# Designing a minibinder for a Hyphobacterium response regulator

The target is a response regulator from Hyphobacterium sp., possibly a single domain of it.

Target sequence: MSRLVDIERKVTLLHVEDDDGDAFLTQRAFREMSSSIDLVRVTGGQDALQFIKRKGPYGDAPRTGCVLLDLNMANGDGLWLLDRMKELDASQQVPTVVLSGAPDCVAETRGYRFVSCAIVKPDNQAAFERLMAAVRRVTAMTIGIAA

Starting binder: MSKRRKELRKEIIEMMKEIQEENPDAEMDEESLENFVEYQVEVLLDLEKEEKKKKKKKKKKKN

Computed backbone of the complex, before any changes:
């Protein structure tokens, strides 16, 4: 019976993912699980940072409640994004879940306090459901969506 | 404030334990977990302060 906040709010799960196939699978799984969290995908770190800061084309973006970051993007800007997120104002701070293809590659995220966990990319429906449950719990920590 | 911080810390730790139980291959070592818990407590305390400021401003404004 634990509640952080009793307020229902629409917030964004920001999915940072450059692979269209992975993005499609994640979006499909997510649509089946939640109506209170909107999933938005961006394909790179620069767009993600602008979205979080609500700048440029994202000036009207809602507050980001959780970042779901694929660290293994082809252009390598996942770590660049994490470094920029260290510099965010308190009002823009957002917890992050890191997706990995291999366990040891996420050891480099240890220096980022806002990283809640690193999770192996799902390869089946049960694993996607577990990922979405984790993302929902992390998001609930920041915006008070009742579990 | 110290009481509120303890309450938030307890809640966040419990939610992180639930994530670990549901995701056994999630990477969460003890130091990283403690760092995240302290970070999240700070974020929540800041958000609560901002909400209190917004409520005070609405009370002072005339329609």
């Amino acid at each position: 019976m634990s509640r952080l906040v009793d307020i229902e709010r629409k917030v964004t799960l920001l999915h940072v993912e450059d692979d269209d196939g992975d993005a499609f699978l994640t979006q499909r799984a997510f649509r089946e699980m939640s109506s209170s969290i909107d999933l938005v995908r961006v394909t790179g770190g620069q767009d993600a940072l602008q979205f979080i800061k609500r700048k440029g084309p994202y000036g009207d973006a809602p507050r980001t409640g959780c970042v779901l970051l694929d660290l293994n993007m082809a252009n390598g800007d996942g770590l660049w994004l994490l470094d920029r997120m260290k510099e965010l104002d308190a009002s823009q701070q957002v917890p992050t879940v890191v997706l990995s293809g291999a366990p040891d590659c996420v050891a480099e995220t240890r220096g980022y306090r806002f990283v809640s966990c690193a999770i192996v990319k799902p390869d089946n429906q049960a694993a996607f459901e577990r990922l979405m449950a984790a993302v929902r719990r992390v998001t609930a920590m920041t915006i008070g969506i009742a579990a | 404030m110290s009481k509120r911080r303890k309450e938030l810390r307890k809640e966040i730790i419990e939610m992180m334990k639930e994530i670990q139980e549901e995701n056994p291959d999630a990477e969460m070592d003890e130091e990283s977990l403690e760092n995240f818990v302290e970070y999240q407590v700070e974020v929540l305390l800041d958000l609560e302060k901002e909400e209190k400021k917004k409520k005070k401003k609405k009370k002072k404004k005339k329609n």

Every structure and binding outcome here comes from prediction rather than measurement.

## The binder's loop and flanking helices

The first variant pairs A26V with F36W. In the starting binder, our initial reference, Ala26 grazes the target's Cys117–Ile119 strand, while Phe36 packs against target Pro95, Phe114, Val115, Ser116 and Met141. The variant is expected to fall far short of the reference and has no reliable pose. Either larger side chain may crowd its site.

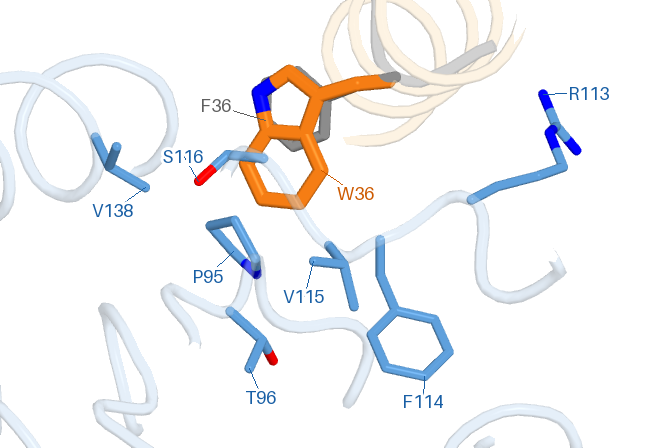
F36W overlaid on the reference pose near target Pro95 and Phe114, with the old side chain gray, the new one orange and target residues blue. In every panel, a dashed line is a polar contact in that particular model; some don't hold up in repeat predictions, and the text doesn't count them.

Next come E11R, E27P and L44K. Glu11 has no steady partner, Glu27 touches target Val106 and pairs backbones with Ala118, and Leu44 rests on target Thr142. The predicted effect is strongly unfavorable, leaving the binder's placement uncertain. Proline cannot donate a backbone hydrogen bond, and lysine adds charge at a packing site; either could matter.

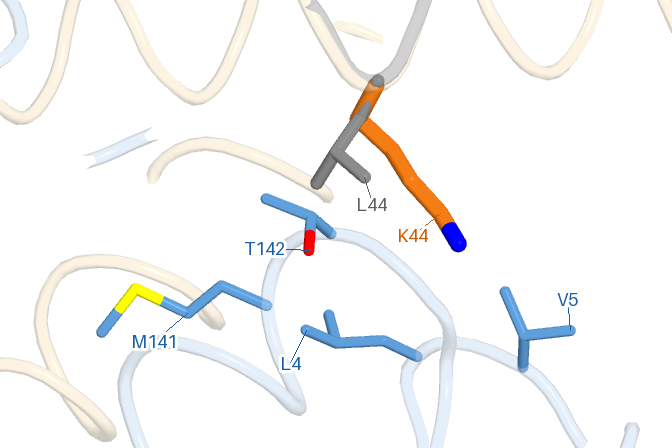
L44K overlaid on the reference pose near target Met141 and Thr142.

E18P, M28N and E38A replace a salt bridge to target Arg137, a contact with target Cys117 and a residue without a stable partner, respectively. The modelled complex becomes much less stable, with no convincing arrangement. Proline inside the first helix is a natural suspect, though it isn't tested alone.

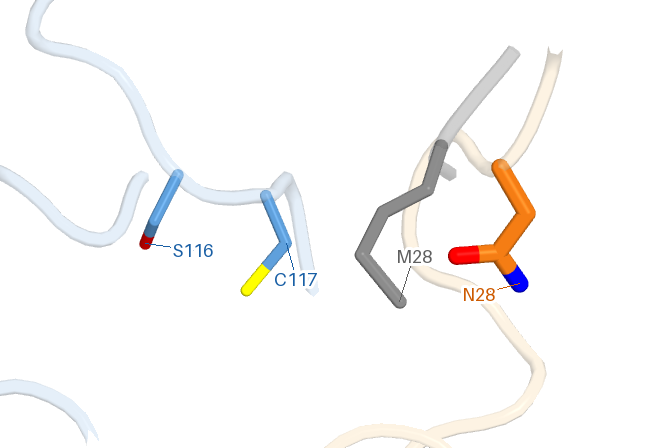
M28N overlaid on the reference pose beside target Ser116 and Cys117.

E18L, E27D and D29N alter Glu18's bridge to target Arg137, Glu27's contact with the target strand and Asp29's bridge to target Arg110. Binding is expected to trail the reference badly, and no trustworthy pose emerges. Removing both salt bridges may cost too much.

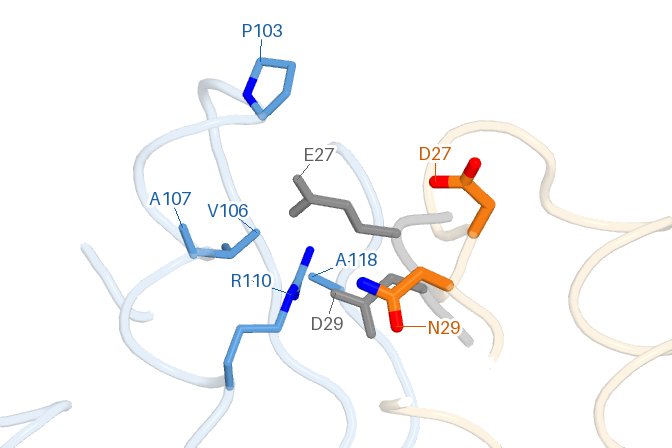
E27D and D29N overlaid on the reference pose near target Val106 and Arg110.

## Around the target's Arg137

E18F and E27D revisit the glutamates facing target Arg137 and Val106. The computed effect is unfavorable. Phe18 packs on Arg137 but cannot pair with its charge, and the shorter Asp27 only brushes Val106, without the backbone bond to Ala118. Binder Glu22 also loses its Arg137 bridge, and Asn23 its bond to target Arg130, suggesting a general loosening.

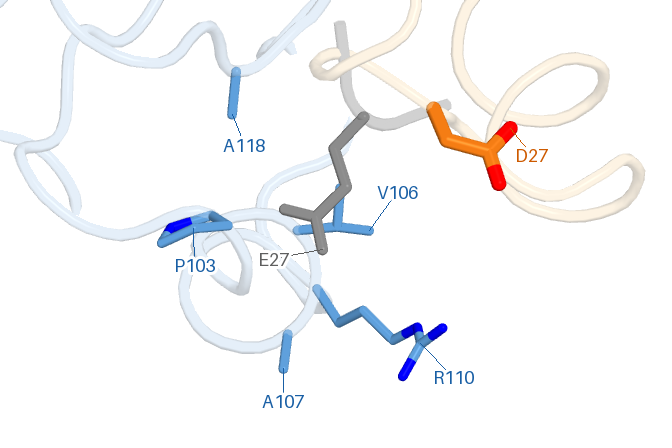
E27D near target Val106, Arg110 and Ala118.

M16L changes a residue packed on target Ser116 and Met141, while E18R reverses the charge facing Arg137. The complex is predicted to be less stable. The binder adopts a different pose, where Leu16 keeps only Met141 and Arg18 finds no lasting partner. Repulsion between the arginines is a plausible cause.

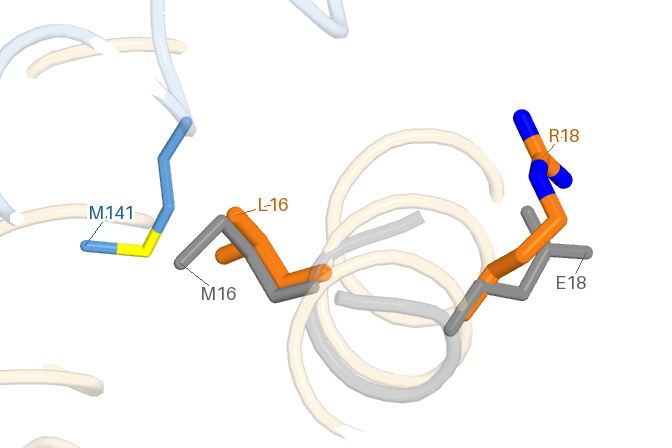
M16L and E18R near target Met141, with the old binder overlaid on the new pose.

E18D and E22L change both glutamates that bridge to target Arg137. Expected binding drops far below the reference, and the pose is unresolved. Aspartate retains a charge and leucine does not, making the lost Glu22 bridge the likelier problem.

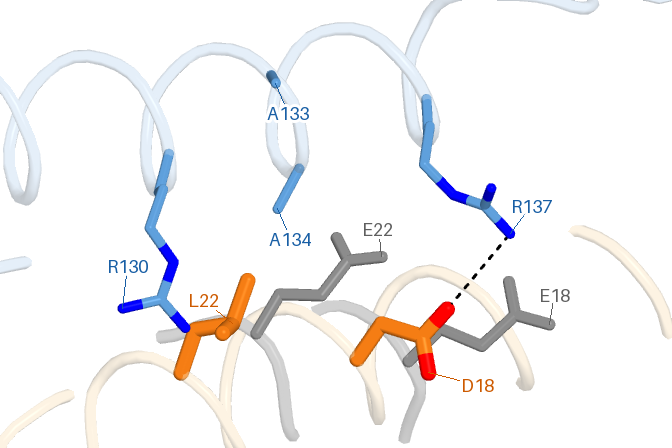
E22L and E18D near target Arg130, Ala134 and Arg137.

E22Q neutralizes that same bridge, alongside E38M at a noncontacting position and L47F, where leucine skims target Arg63 and Thr142. The predicted effect is unfavorable. Phe47 packs on target Arg9 and Thr142 in a shifted pose, but Gln22 and Met38 hold nothing steadily, and binder Glu18 leaves Arg137. The new packing apparently cannot offset the lost charge pairing.

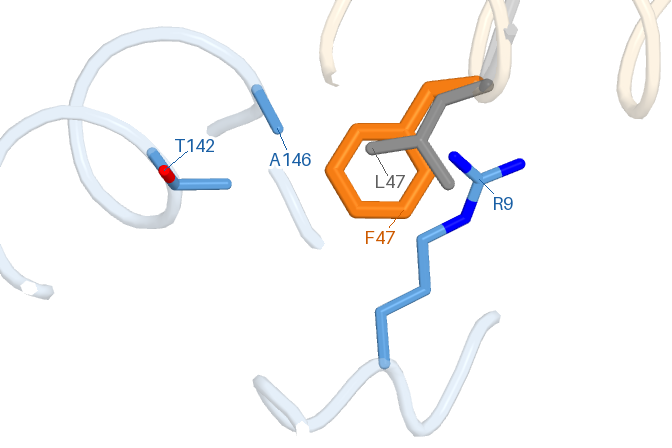
L47F near target Arg9 and Thr142, with the old binder overlaid on the new pose.

E11D, E22S and E27T shorten the unpartnered Glu11 and the glutamates contacting target Arg137 and Val106. A much less stable complex is predicted, with no dependable pose. Losing Glu22's charge may again contribute.

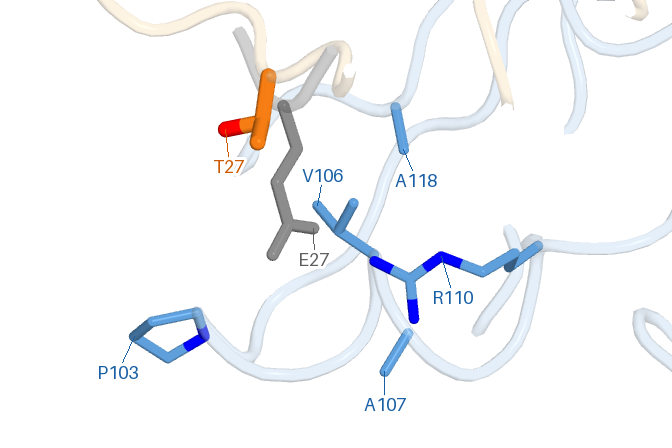
E27T near target Val106, Arg110 and Ala118.

Now take I19E, N23Y and V43L. Ile19 packs on target Ala134 and Arg137, Asn23 bonds to target Arg130's backbone, and Val43 lightly touches target Gln93. The variant is expected to bind less well than the reference. The pose shifts: Glu19 meets Arg137 and Met141, Tyr23 meets Arg137, and Leu43 reaches Arg63 and Thr142, while binder Glu18 loses its bridge. A charge probably suits Ile19's nonpolar seat poorly.

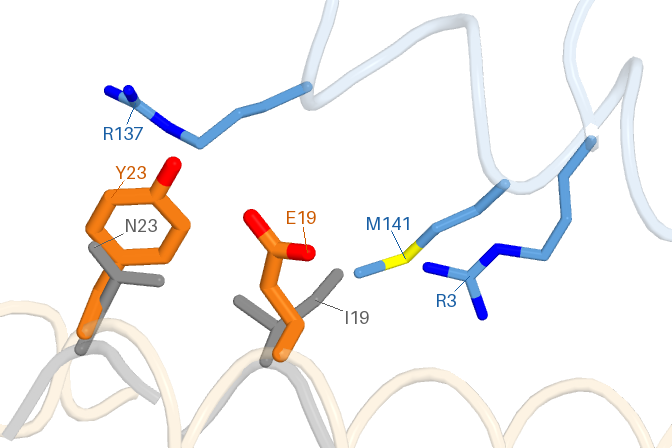
I19E and N23Y near target Arg137 and Met141, with the old binder overlaid on the new pose.

## The Pro95–Phe114 patch and neighboring surfaces

F36Y, Y39W and L47M all lie in the binder's second helix. Phe36 sits on the target's Phe114–Ser116 loop; Tyr39 packs on target Gln93, Arg113 and Phe114 and bonds to Val94's backbone; Leu47 skims target Arg63 and Thr142. The computed effect is favorable, and this variant becomes the reference.

Tyr36 adds a hydrogen bond to Ser116, though it leaves Pro95 and Met141. Trp39 extends its packing to Val94 and Pro95 and bonds to target Ala90's backbone, while Met47 settles against Arg63 and Thr142. Rings offering both surface and a polar group seem suited to this mixed patch, but no single mutation can take the credit.

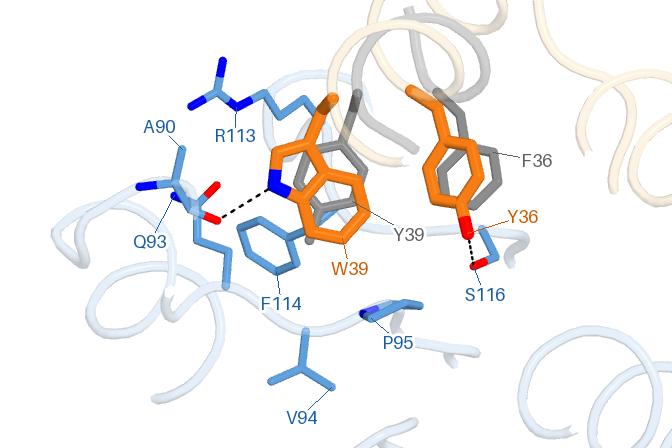
Y39W and F36Y near target Ala90, Pro95, Phe114 and Ser116.

On this new reference, E11D and A26R change residues that only graze target Met141 and the Cys117–Ile119 strand, respectively. The complex is predicted to be much less stable and lacks a credible pose. As with valine earlier, position 26 may have no room to spare, although both Asp11 variants also fare badly.

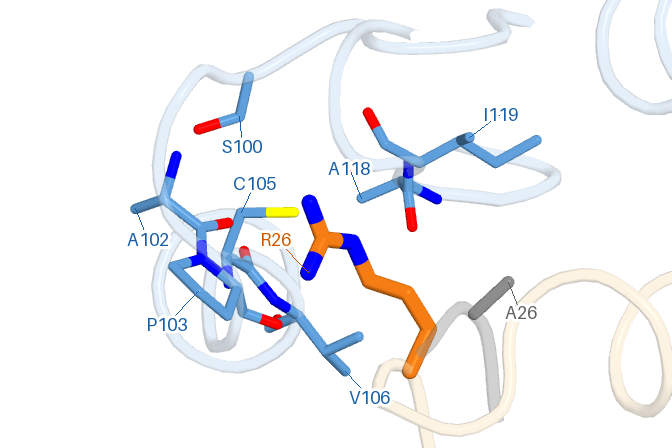
A26R overlaid on the reference pose near target Val106, Ala118 and Ile119.

I12F enlarges a residue packed on target Met141, while Y36N removes the ring on the target's Phe114–Ser116 loop. Expected binding falls far behind the reference. Phe12 keeps Met141, and Asn36 hydrogen-bonds to Ser116 and the backbones of Arg113 and Val115, but packing on Phe114 and Val115 disappears. Hydrogen bonds seem a poor substitute for the ring, though Phe12 may share the blame.

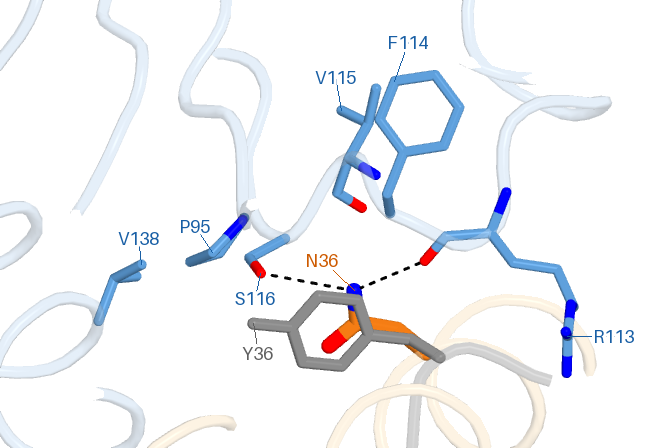
Y36N beside target Arg113, Phe114, Val115 and Ser116.

E11K and E18D modify the light touch on target Met141 and the salt bridge to Arg137. The predicted effect is favorable, and both carry forward into the new reference. Lys11 now packs on Met141, probably through its long hydrocarbon stem, and Asp18 preserves the bridge. That fits the suspicion that E22L drove the earlier E18D variant's loss.

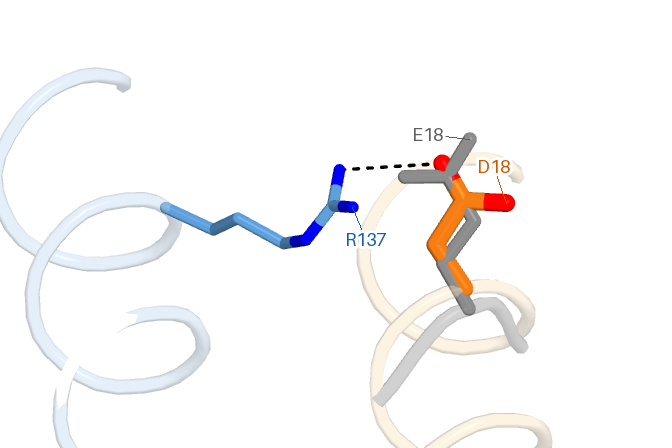
E18D facing target Arg137.

I12V, M16L and W39F alter residues resting on target Met141, Ser116 and the patch around Pro95, respectively. The modelled complex is about as stable as before, so the reference stays. Val12 barely reaches Met141, Leu16 keeps Ser116, and Phe39 retains most of the packing without tryptophan's hydrogen bonds. Binder Tyr36 loses its Ser116 bond, but Asp46 gains a bridge to target Arg63. Ring coverage may matter more than any one hydrogen bond.

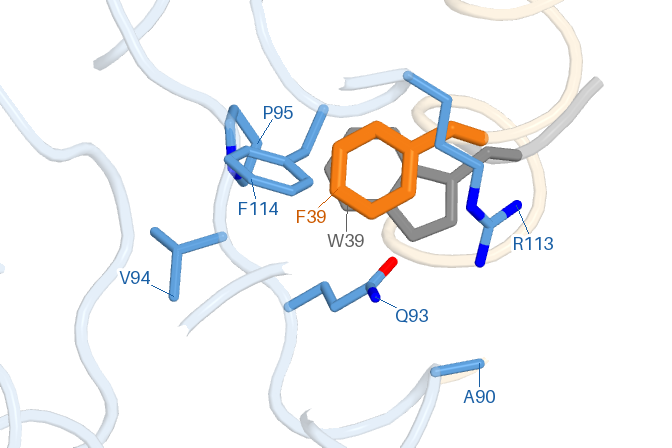
W39F near target Gln93, Pro95 and Phe114.

D25Y replaces an aspartate that packs on target Val120 and bonds to its backbone, while W39G removes the ring over Pro95 and Phe114. The variant is expected to lag far behind the reference. Tyr25 packs on target Pro103 and Val120 without that bond, and Gly39 makes no steady contact. The uncovered patch is the likely main cost, and glycine may also weaken the helix.

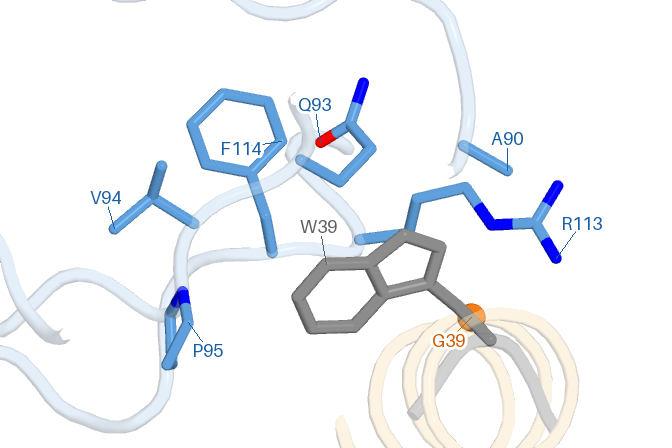
W39G near target Gln93, Pro95 and Phe114.

K11E restores glutamate where lysine packs on target Met141, and N23Q lengthens a residue touching target Ile119. The computed effect is unfavorable. Gln23 keeps Ile119 and adds packing and a backbone hydrogen bond at target Arg130, while Glu11 only brushes Met141. This hints that Lys11 is useful, although neither mutation is isolated.

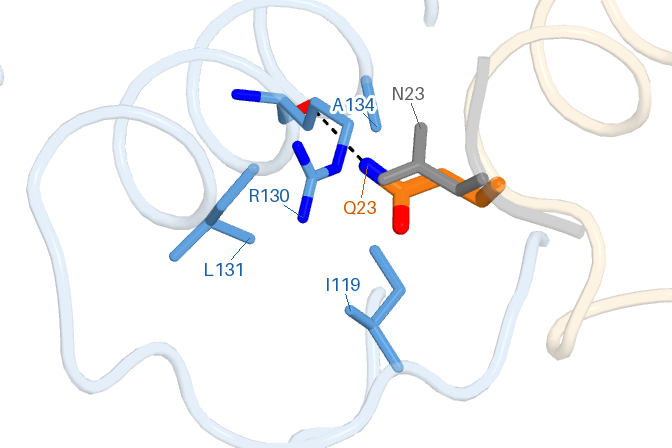
N23Q near target Ile119 and Arg130.

## What the target asks of a binder

The best design carries E11K, E18D, F36Y, Y39W and L47M. It is predicted to bind far better than the starting binder, with a confidently modelled interface.

Final sequence: MSKRRKELRKKIIEMMKDIQEENPDAEMDEESLENYVEWQVEVLLDMEKEEKKKKKKKKKKKN

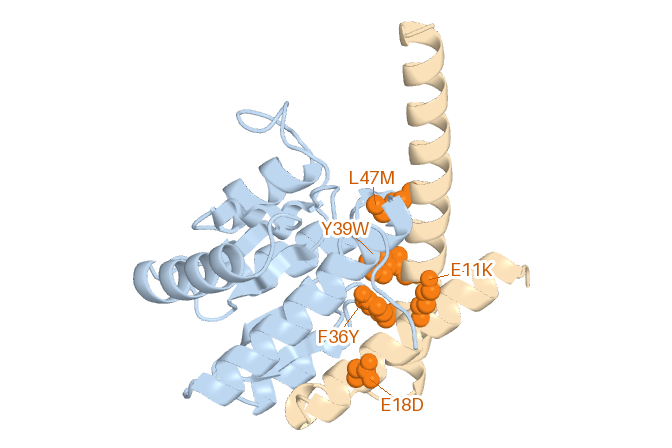
The final complex, with the target pale blue, the binder pale orange and side chains that differ from the start as orange spheres.

The predictions favor aromatic rings at binder positions 36 and 39: tyrosine against the target's Phe114–Ser116 loop, and tryptophan, or perhaps phenylalanine, over Pro95 and Phe114. They also favor acids at binder positions 18 and 22 to pair with target Arg137, with either aspartate or glutamate serving at 18.

Around these, binder Ile12, Met15, Ile19, Leu44 and the stem of Lys11 supply nonpolar surface for the target helix bearing Ala134, Val138 and Met141. Binder Met47 covers target Arg63 and Thr142, and Asp25 holds target Val120's backbone.

The predictions discourage removing either ring or either acid, putting tryptophan at 36, enlarging Ala26, charging positions 19 or 44, and introducing proline into the first helix or at 27. Since every variant combines mutations, these preferences remain inferences.